Biochemist: How does a binder grip a surface where exposed leucine, proline and aromatic side chains lie among charged ones? That is the problem at this site on a fasciclin domain-containing protein from Asaia.

The target is: MPAVSSAHMYHASTKTETSSPVAYAEPPTFSYADRPLIENISGSLELADYRQAMRQTGMFPRLGRNGPYTVFALPNEPFERYAARVPGGLMASQNAALLKQLLGFTIVRGNWSPKALNKAMTRLKSDRIGLKTLSGDMLIVQRDGSNGQFVLMNATGRVVKLWLNGAPQSNGTLYITQEILPPRG

The starting minibinder, of 71 residues, is: DREEYRRRFRRNLRRALRRGGVIGEILFFQLDWLYENGWLDRDDYDDMKREVRRYARNDPRLAREFERRYG

A model of the two together, with the target as the first chain:
Amino acid sequence: MPAVSSAHMYHASTKTETSSPVAYAEPPTFSYADRPLIENISGSLELADYRQAMRQTGMFPRLGRNGPYTVFALPNEPFERYAARVPGGLMASQNAALLKQLLGFTIVRGNWSPKALNKAMTRLKSDRIGLKTLSGDMLIVQRDGSNGQFVLMNATGRVVKLWLNGAPQSNGTLYITQEILPPRG
Amino acid sequence: DREEYRRRFRRNLRRALRRGGVIGEILFFQLDWLYENGWLDRDDYDDMKREVRRYARNDPRLAREFERRYG
């Protein structure tokens, strides 16, 4: 095996954690449990646009040694489709506040691993938990009754499935969504 | 569908290389794993490695990691 400092490879854990048939059909996303969010996000080819947006808004350095954080990172193709629909382009300076709100909505203080989410939901006797994001908006994590996997919901009831379902990081937990979930709409 | 996965992977590879900040250790492990597990045939694998080397001309860290791994 390659000289990875952590024995935790997402591939080894993915056979029980997928939320969609497409995820079953594809190779795993690699993540290193002993590295921080900033390194694992930087190493993911699927998160290149997210990384650039996080740098542009000045939010990326906090994911280095700060935390713990839980991040619901945005993959390239959905990010680009969403960005193209924003008048003037999401990455344009005129949309800086919108971009910062969207990115802040992807970050929650605390280490909300799948185990932590399940424990909190059991204690609350609910299949849902509301998490306050860095944008100030509430992100709802819902446990799917049919398979026990998590989905995300915003304040207007829009639901998004996950692609990467809770990979441990040295300073938190990383999820990857299948689509963009804005705070509203 | 493996063909669609390969096309998406190529697009993401190019996006990541253009954005910079690629960690070679992670990328090369992924490329080798995909080849060893039949997701990339030899032509795709060699082509993607050539693309990485081309971009690495302007990224000294990535270039050193490439040479260390592949010669």
């Amino acid at each position: 095996m390659p000289a990875v400092s952590s024995a935790h490879m997402y591939h080894a854990s993915t056979k029980t954690e997928t939320s969609s048939p497409v995820a079953y059909a594809e190779p795993p996303t690699f993540s290193y449990a002993d590295r921080p969010l900033i390194e694992n996000i930087s190493g993911s080819l699927e998160l290149a646009d997210y990384r650039q947006a996080m740098r542009q808004t000045g939010m990326f350095p906090r994911l280095g040694r700060n935390g713990p954080y839980t991040v619901f990172a945005l993959p390239n193709e959905p990010f680009e489709r969403y960005a193209a629909r924003v008048p003037g382009g999401l990455m344009a300076s005129q949309n800086a506040a919108l971009l910062k709100q969207l990115l802040g909505f992807t970050i929650v203080r605390g280490n909300w691993s799948p185990k932590a989410l399940n424990k909190a939901m059991t204690r609350l006797k609910s299949d849902r938990i509301g998490l306050k994001t860095l944008s100030g908006d509430m992100l709802i994590v819902q446990r799917d009754g049919s398979n026990g996997q998590f989905v995300l919901m915003n304040a207007t009831g829009r639901v998004v499935k996950l692609w990467l379902n809770g990979a441990p990081q040295s300073n938190g937990t990383l999820y990857i969504t299948q689509e963009i979930l804005p705070p509203r709409g | 569908d493996r063909e669609e996965y390969r096309r998406r992977f190529r697009r993401n590879l190019r996006r990541a290389l253009r954005r910079g900040g690629v960690i070679g250790e992670i990328l090369f492990f992924q490329l080798d794993w995909l080849y060893e597990n039949g997701w990339l045939d030899r032509d795709d694998y060699d082509d993607m490695k050539r693309e990485v080397r081309r971009y690495a001309r302007n990224d000294p860290r990535l270039a050193r990691e490439f040479e260390r791994r592949y010669g």

Structural biologist: It has to cover the greasy patches while giving nearby polar groups partners or access to water. Every structure and binding effect here is computed rather than measured.

Biochemist: The starting design is our reference until another beats it. Its loop residue Trp39 lies against the target's Ala25, Glu26 and Pro27. How would valine there change the interaction?

Structural biologist: It is predicted to weaken it. No reliable binding arrangement emerges, so the reason is uncertain, though valine may be too short for that patch.

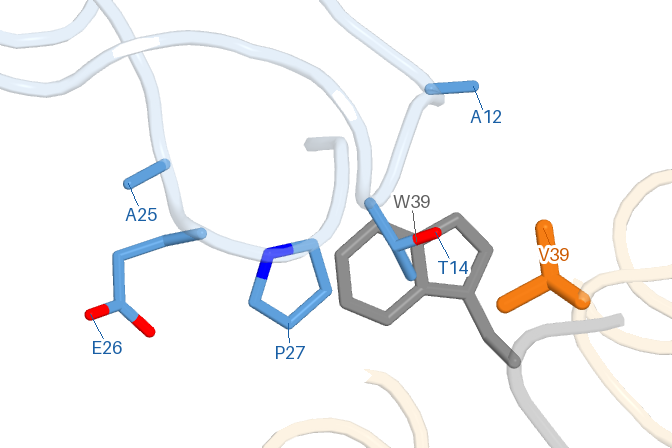
Valine in place of Trp39, with the old side chain gray, the new one orange, and target residues, including Ala25, Glu26 and Pro27, blue. Each close-up shows one of several predicted models, with close polar atoms joined by dashes; a bond that most other predictions lack is treated as absent in the text.

Biochemist: Ala16, in the binder's first helix, touches target Leu45. Would a design with glutamine there bind better or worse?

Structural biologist: Worse, by prediction. Glutamine might crowd a snug spot, but the binder's placement is too uncertain to tell.

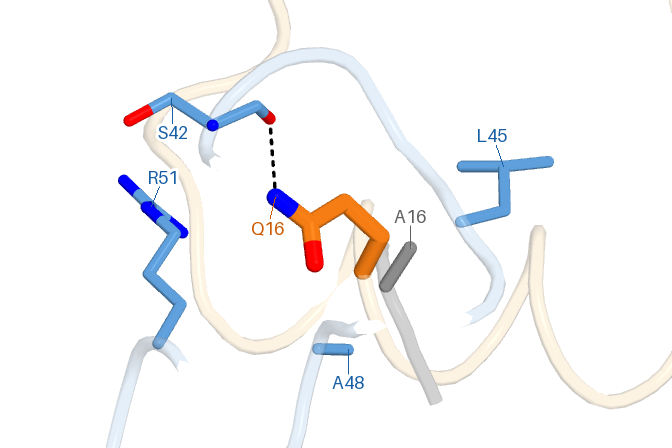
Glutamine in place of Ala16, near target Leu45, Ala48 and Arg51.

Biochemist: In the same helix, Arg8 forms a salt bridge with target Glu26 and touches Glu77. Should histidine there go into affinity maturation?

Structural biologist: It's optional; modelled binding seems unaffected. Histidine hydrogen-bonds to target Glu46, as binder Asn12 now does, perhaps offsetting the lost bridge. The reference keeps arginine.

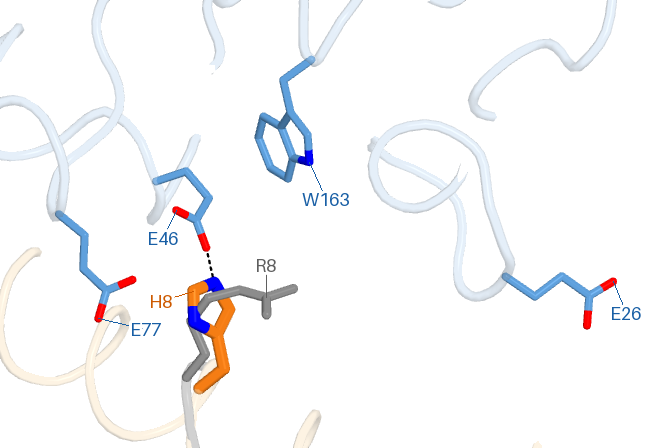
Histidine in place of Arg8, near target Glu26, Glu46 and Glu77.

Biochemist: Further along, Arg19 touches the target's Ala48, pairs with its Asp49 and hydrogen-bonds to its Gln52. What would tyrosine do?

Structural biologist: It strengthens predicted binding and joins the reference. Tyrosine lies against all three and hydrogen-bonds to Asp49, with a backbone hydrogen bond to target Arg55. Binder Arg15 takes over the Asp49 salt bridge, so the ring may add packing without sacrificing charge pairing there.

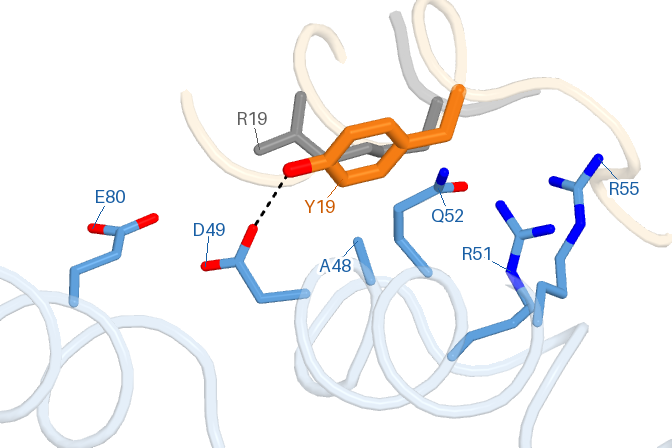
Tyrosine in place of Arg19, near target Ala48, Asp49, Gln52 and Arg55.

Biochemist: Val22, in a binder loop, only grazes target Ser42. Is a design with leucine there worth ordering?

Structural biologist: Expected binding is about the same, so valine stays. Leucine merely brushes target Ser42, Leu45 and Arg51, probably burying too little to matter.

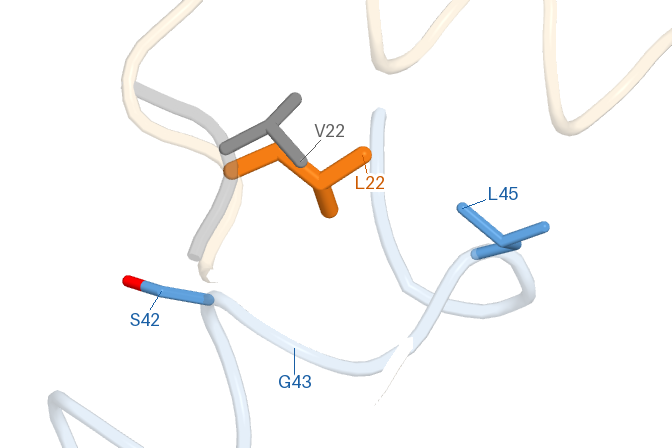
Leucine in place of Val22, near target Ser42, Gly43 and Leu45.

Biochemist: The first helix's Asn12 touches target Leu45 and hydrogen-bonds to target Glu46 and Asn76. Should leucine there go forward?

Structural biologist: No, it seems to undermine computed binding. Leucine contacts Leu45 and Glu46 but cannot make those hydrogen bonds, which likely explains the drop.

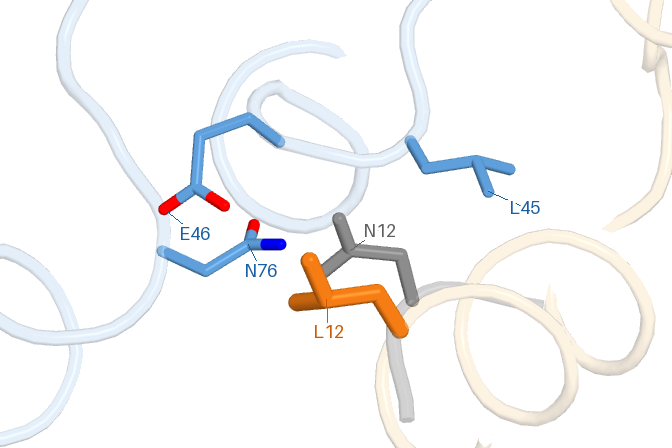
Leucine in place of Asn12, near target Leu45, Glu46 and Asn76.

Biochemist: One turn along, Arg15 bridges target Asp49 and Glu80. How would tyrosine change things?

Structural biologist: It would weaken the modelled interaction. The ring rests on Glu80, but both salt bridges vanish. This acidic pair apparently prefers a positive partner.

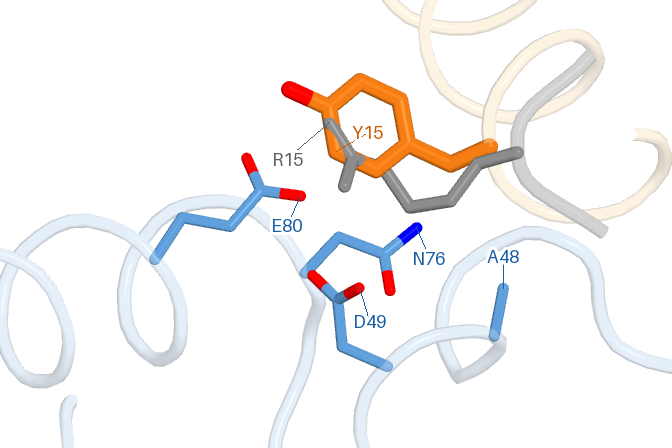
Tyrosine in place of Arg15, near target Asp49 and Glu80.

Biochemist: Leu13, also in that helix, contacts target Leu45. Is alanine there better or worse?

Structural biologist: Neither, in the prediction, and leucine stays. Alanine still reaches Leu45, suggesting that this contact needs little bulk.

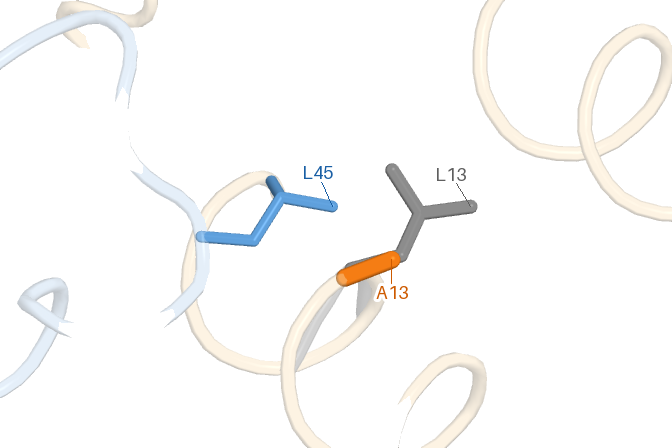
Alanine in place of Leu13, beside target Leu45.

Biochemist: In the binder's second helix, Phe29 leans on target Phe30. Does aspartate there belong in the maturation round?

Structural biologist: Yes, it boosts predicted binding, and the reference now carries it with Tyr19. Aspartate keeps the Phe30 contact and adds a hydrogen bond to target Tyr32, a plausible source of the gain. Binder Arg8 also regains its bridge to target Glu26, lost when Tyr19 came in.

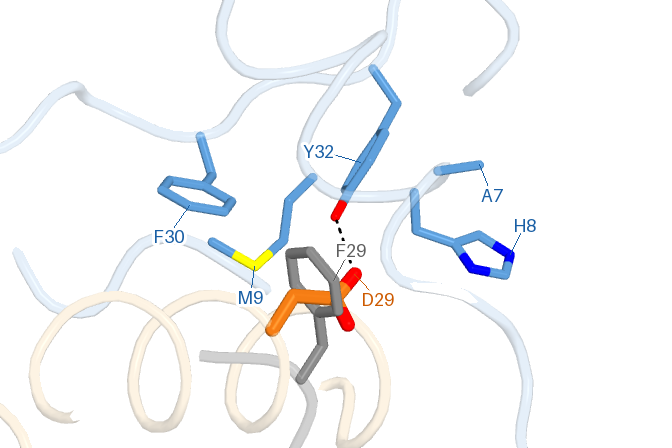
Aspartate in place of Phe29, near target Phe30 and Tyr32.

Biochemist: The binder's Trp39 now covers target Glu26 and Pro27. What would tyrosine do there?

Structural biologist: It is expected to weaken binding. Tyrosine holds only Glu26, and binder Trp33 loses Pro27 too. The smaller ring probably leaves that proline less well covered.

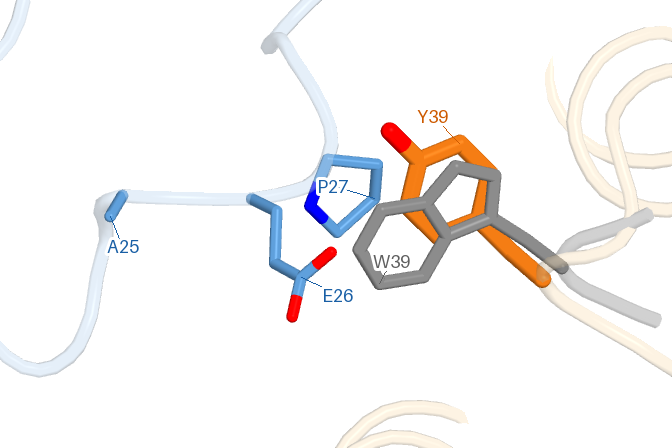
Tyrosine in place of Trp39, near target Ala25, Glu26 and Pro27.

Biochemist: Phe9, in the first helix, sits against target Leu45. Would tryptophan there bind better or worse?

Structural biologist: Worse; computed binding drops. Tryptophan still touches Leu45, so the contacts offer no clear explanation.

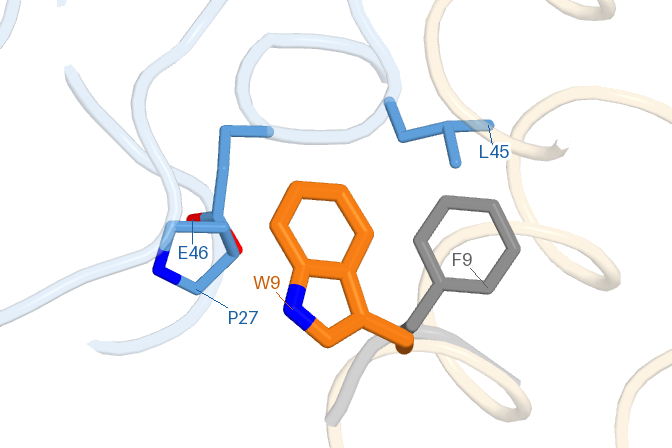
Tryptophan in place of Phe9, near target Pro27, Leu45 and Glu46.

Biochemist: On this reference, should valine in place of Trp39, over target Glu26 and Pro27, go forward?

Structural biologist: No, predicted binding falls again. Valine makes no lasting target contact, supporting the idea that this position needs reach.

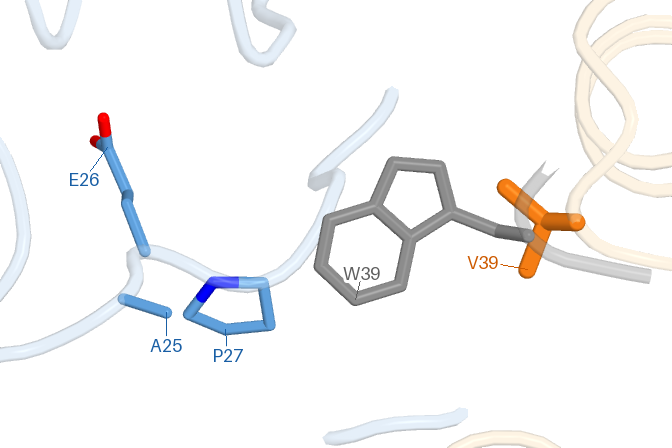
Valine in place of Trp39, near target Ala25, Glu26 and Pro27.

Biochemist: How would methionine in place of Leu13, against target Leu45, change the interaction?

Structural biologist: It weakens it in the model. Methionine retains the Leu45 contact, while binder Arg8 loses its bridge to target Glu26. Other designs tolerate that loss, so the cause is unclear.

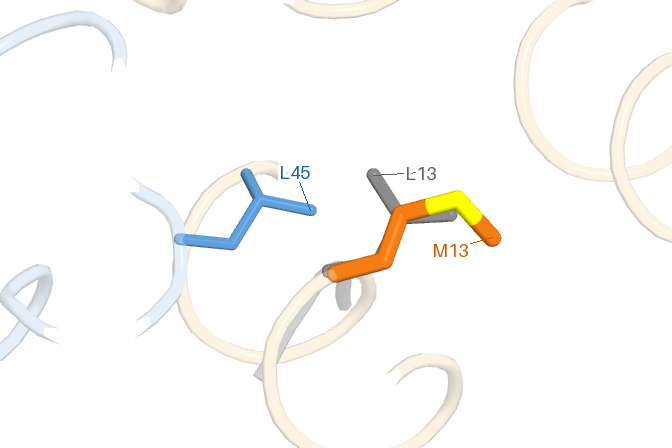
Methionine in place of Leu13, beside target Leu45.

Biochemist: Ile23, in the loop between those binder helices, touches target Ser42. Should I order the design with asparagine there?

Structural biologist: Yes, predicted binding improves, making this the reference. Asparagine still touches Ser42, and their backbones now share a hydrogen bond. Asparagine accepts backbone shapes that branched isoleucine resists, which may let the loop settle into place.

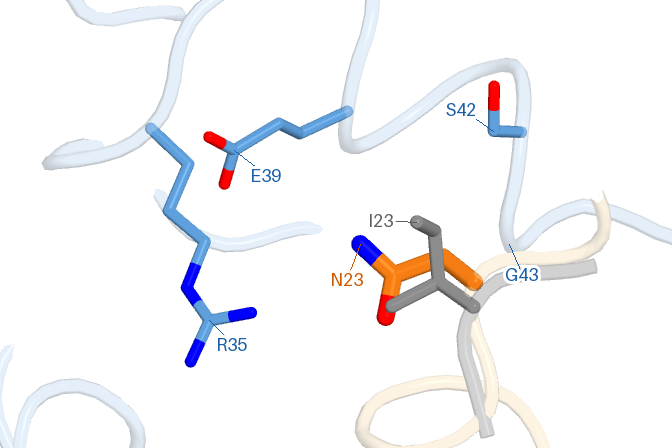
Asparagine in place of Ile23, near target Glu39, Ser42 and Gly43.

Biochemist: Should arginine in place of Leu13, at that same contact with target Leu45, enter maturation?

Structural biologist: It's optional; computed binding seems unchanged, and the reference keeps leucine. Arginine only skims Leu45, but binder Met48 now reaches it, possibly compensating.

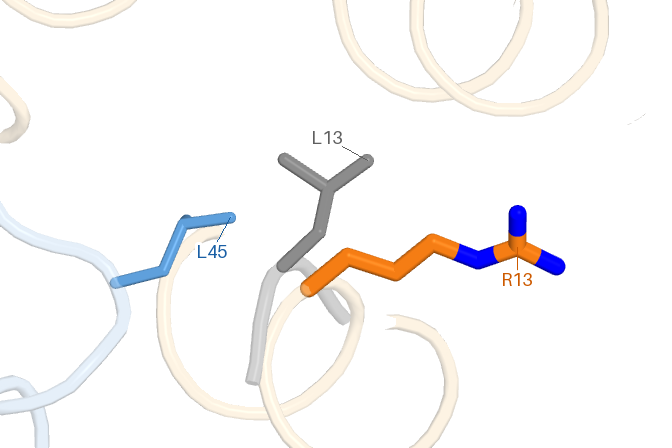
Arginine in place of Leu13, beside target Leu45.

Biochemist: Binder Arg8 now forms salt bridges with target Glu26 and Glu46. What would mutation to asparagine do?

Structural biologist: It likely wouldn't change modelled binding, so arginine stays. Asparagine finds no stable partner, and binder Asn12 loses its hydrogen bond to Glu46. Perhaps those bridges barely repay the cost of shedding water.

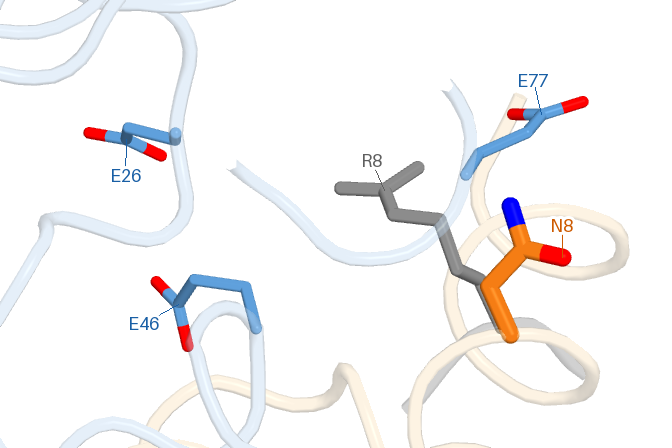
Asparagine in place of Arg8, near target Glu26, Glu46 and Glu77.

Biochemist: Which design comes out best overall?

Structural biologist: The one with tyrosine in place of Arg19, asparagine in place of Ile23 and aspartate in place of Phe29. It is predicted to bind far better than the start, with a confidently modelled interface.

Its sequence is: DREEYRRRFRRNLRRALRYGGVNGEILFDQLDWLYENGWLDRDDYDDMKREVRRYARNDPRLAREFERRYG

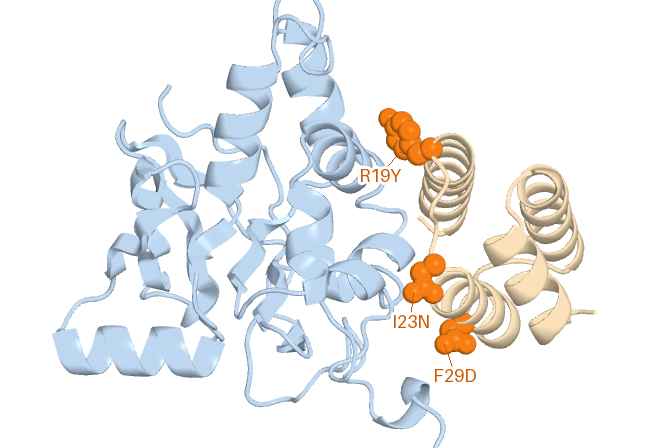
The whole final complex, with the target pale blue, the binder pale orange and the mutated side chains as orange spheres.

Biochemist: So what does this target want from a binder?

Structural biologist: The predictions favor hydrophobic cover bordered by well-matched polar groups. The binder's Phe9, Leu13 and Leu27 gather around target Leu45, while its Trp33, Leu34 and Trp39 cover target Pro27.

Around these, they favor a hydrogen-bonding asparagine at binder position 12, arginine at 15 for target Asp49 and Glu80, and tyrosine at 19 for both packing and hydrogen bonding. Asparagine at 23 seems to allow backbone pairing with target Ser42, and aspartate at 29 gives target Tyr32 a partner.

They disfavor shrinking the binder's Trp39, enlarging its Phe9 or Ala16, and trading the polar bonds of its Asn12 or Arg15 for packing alone. Binder positions 8, 13 and 22 look more forgiving, although methionine at 13 lowers predicted binding.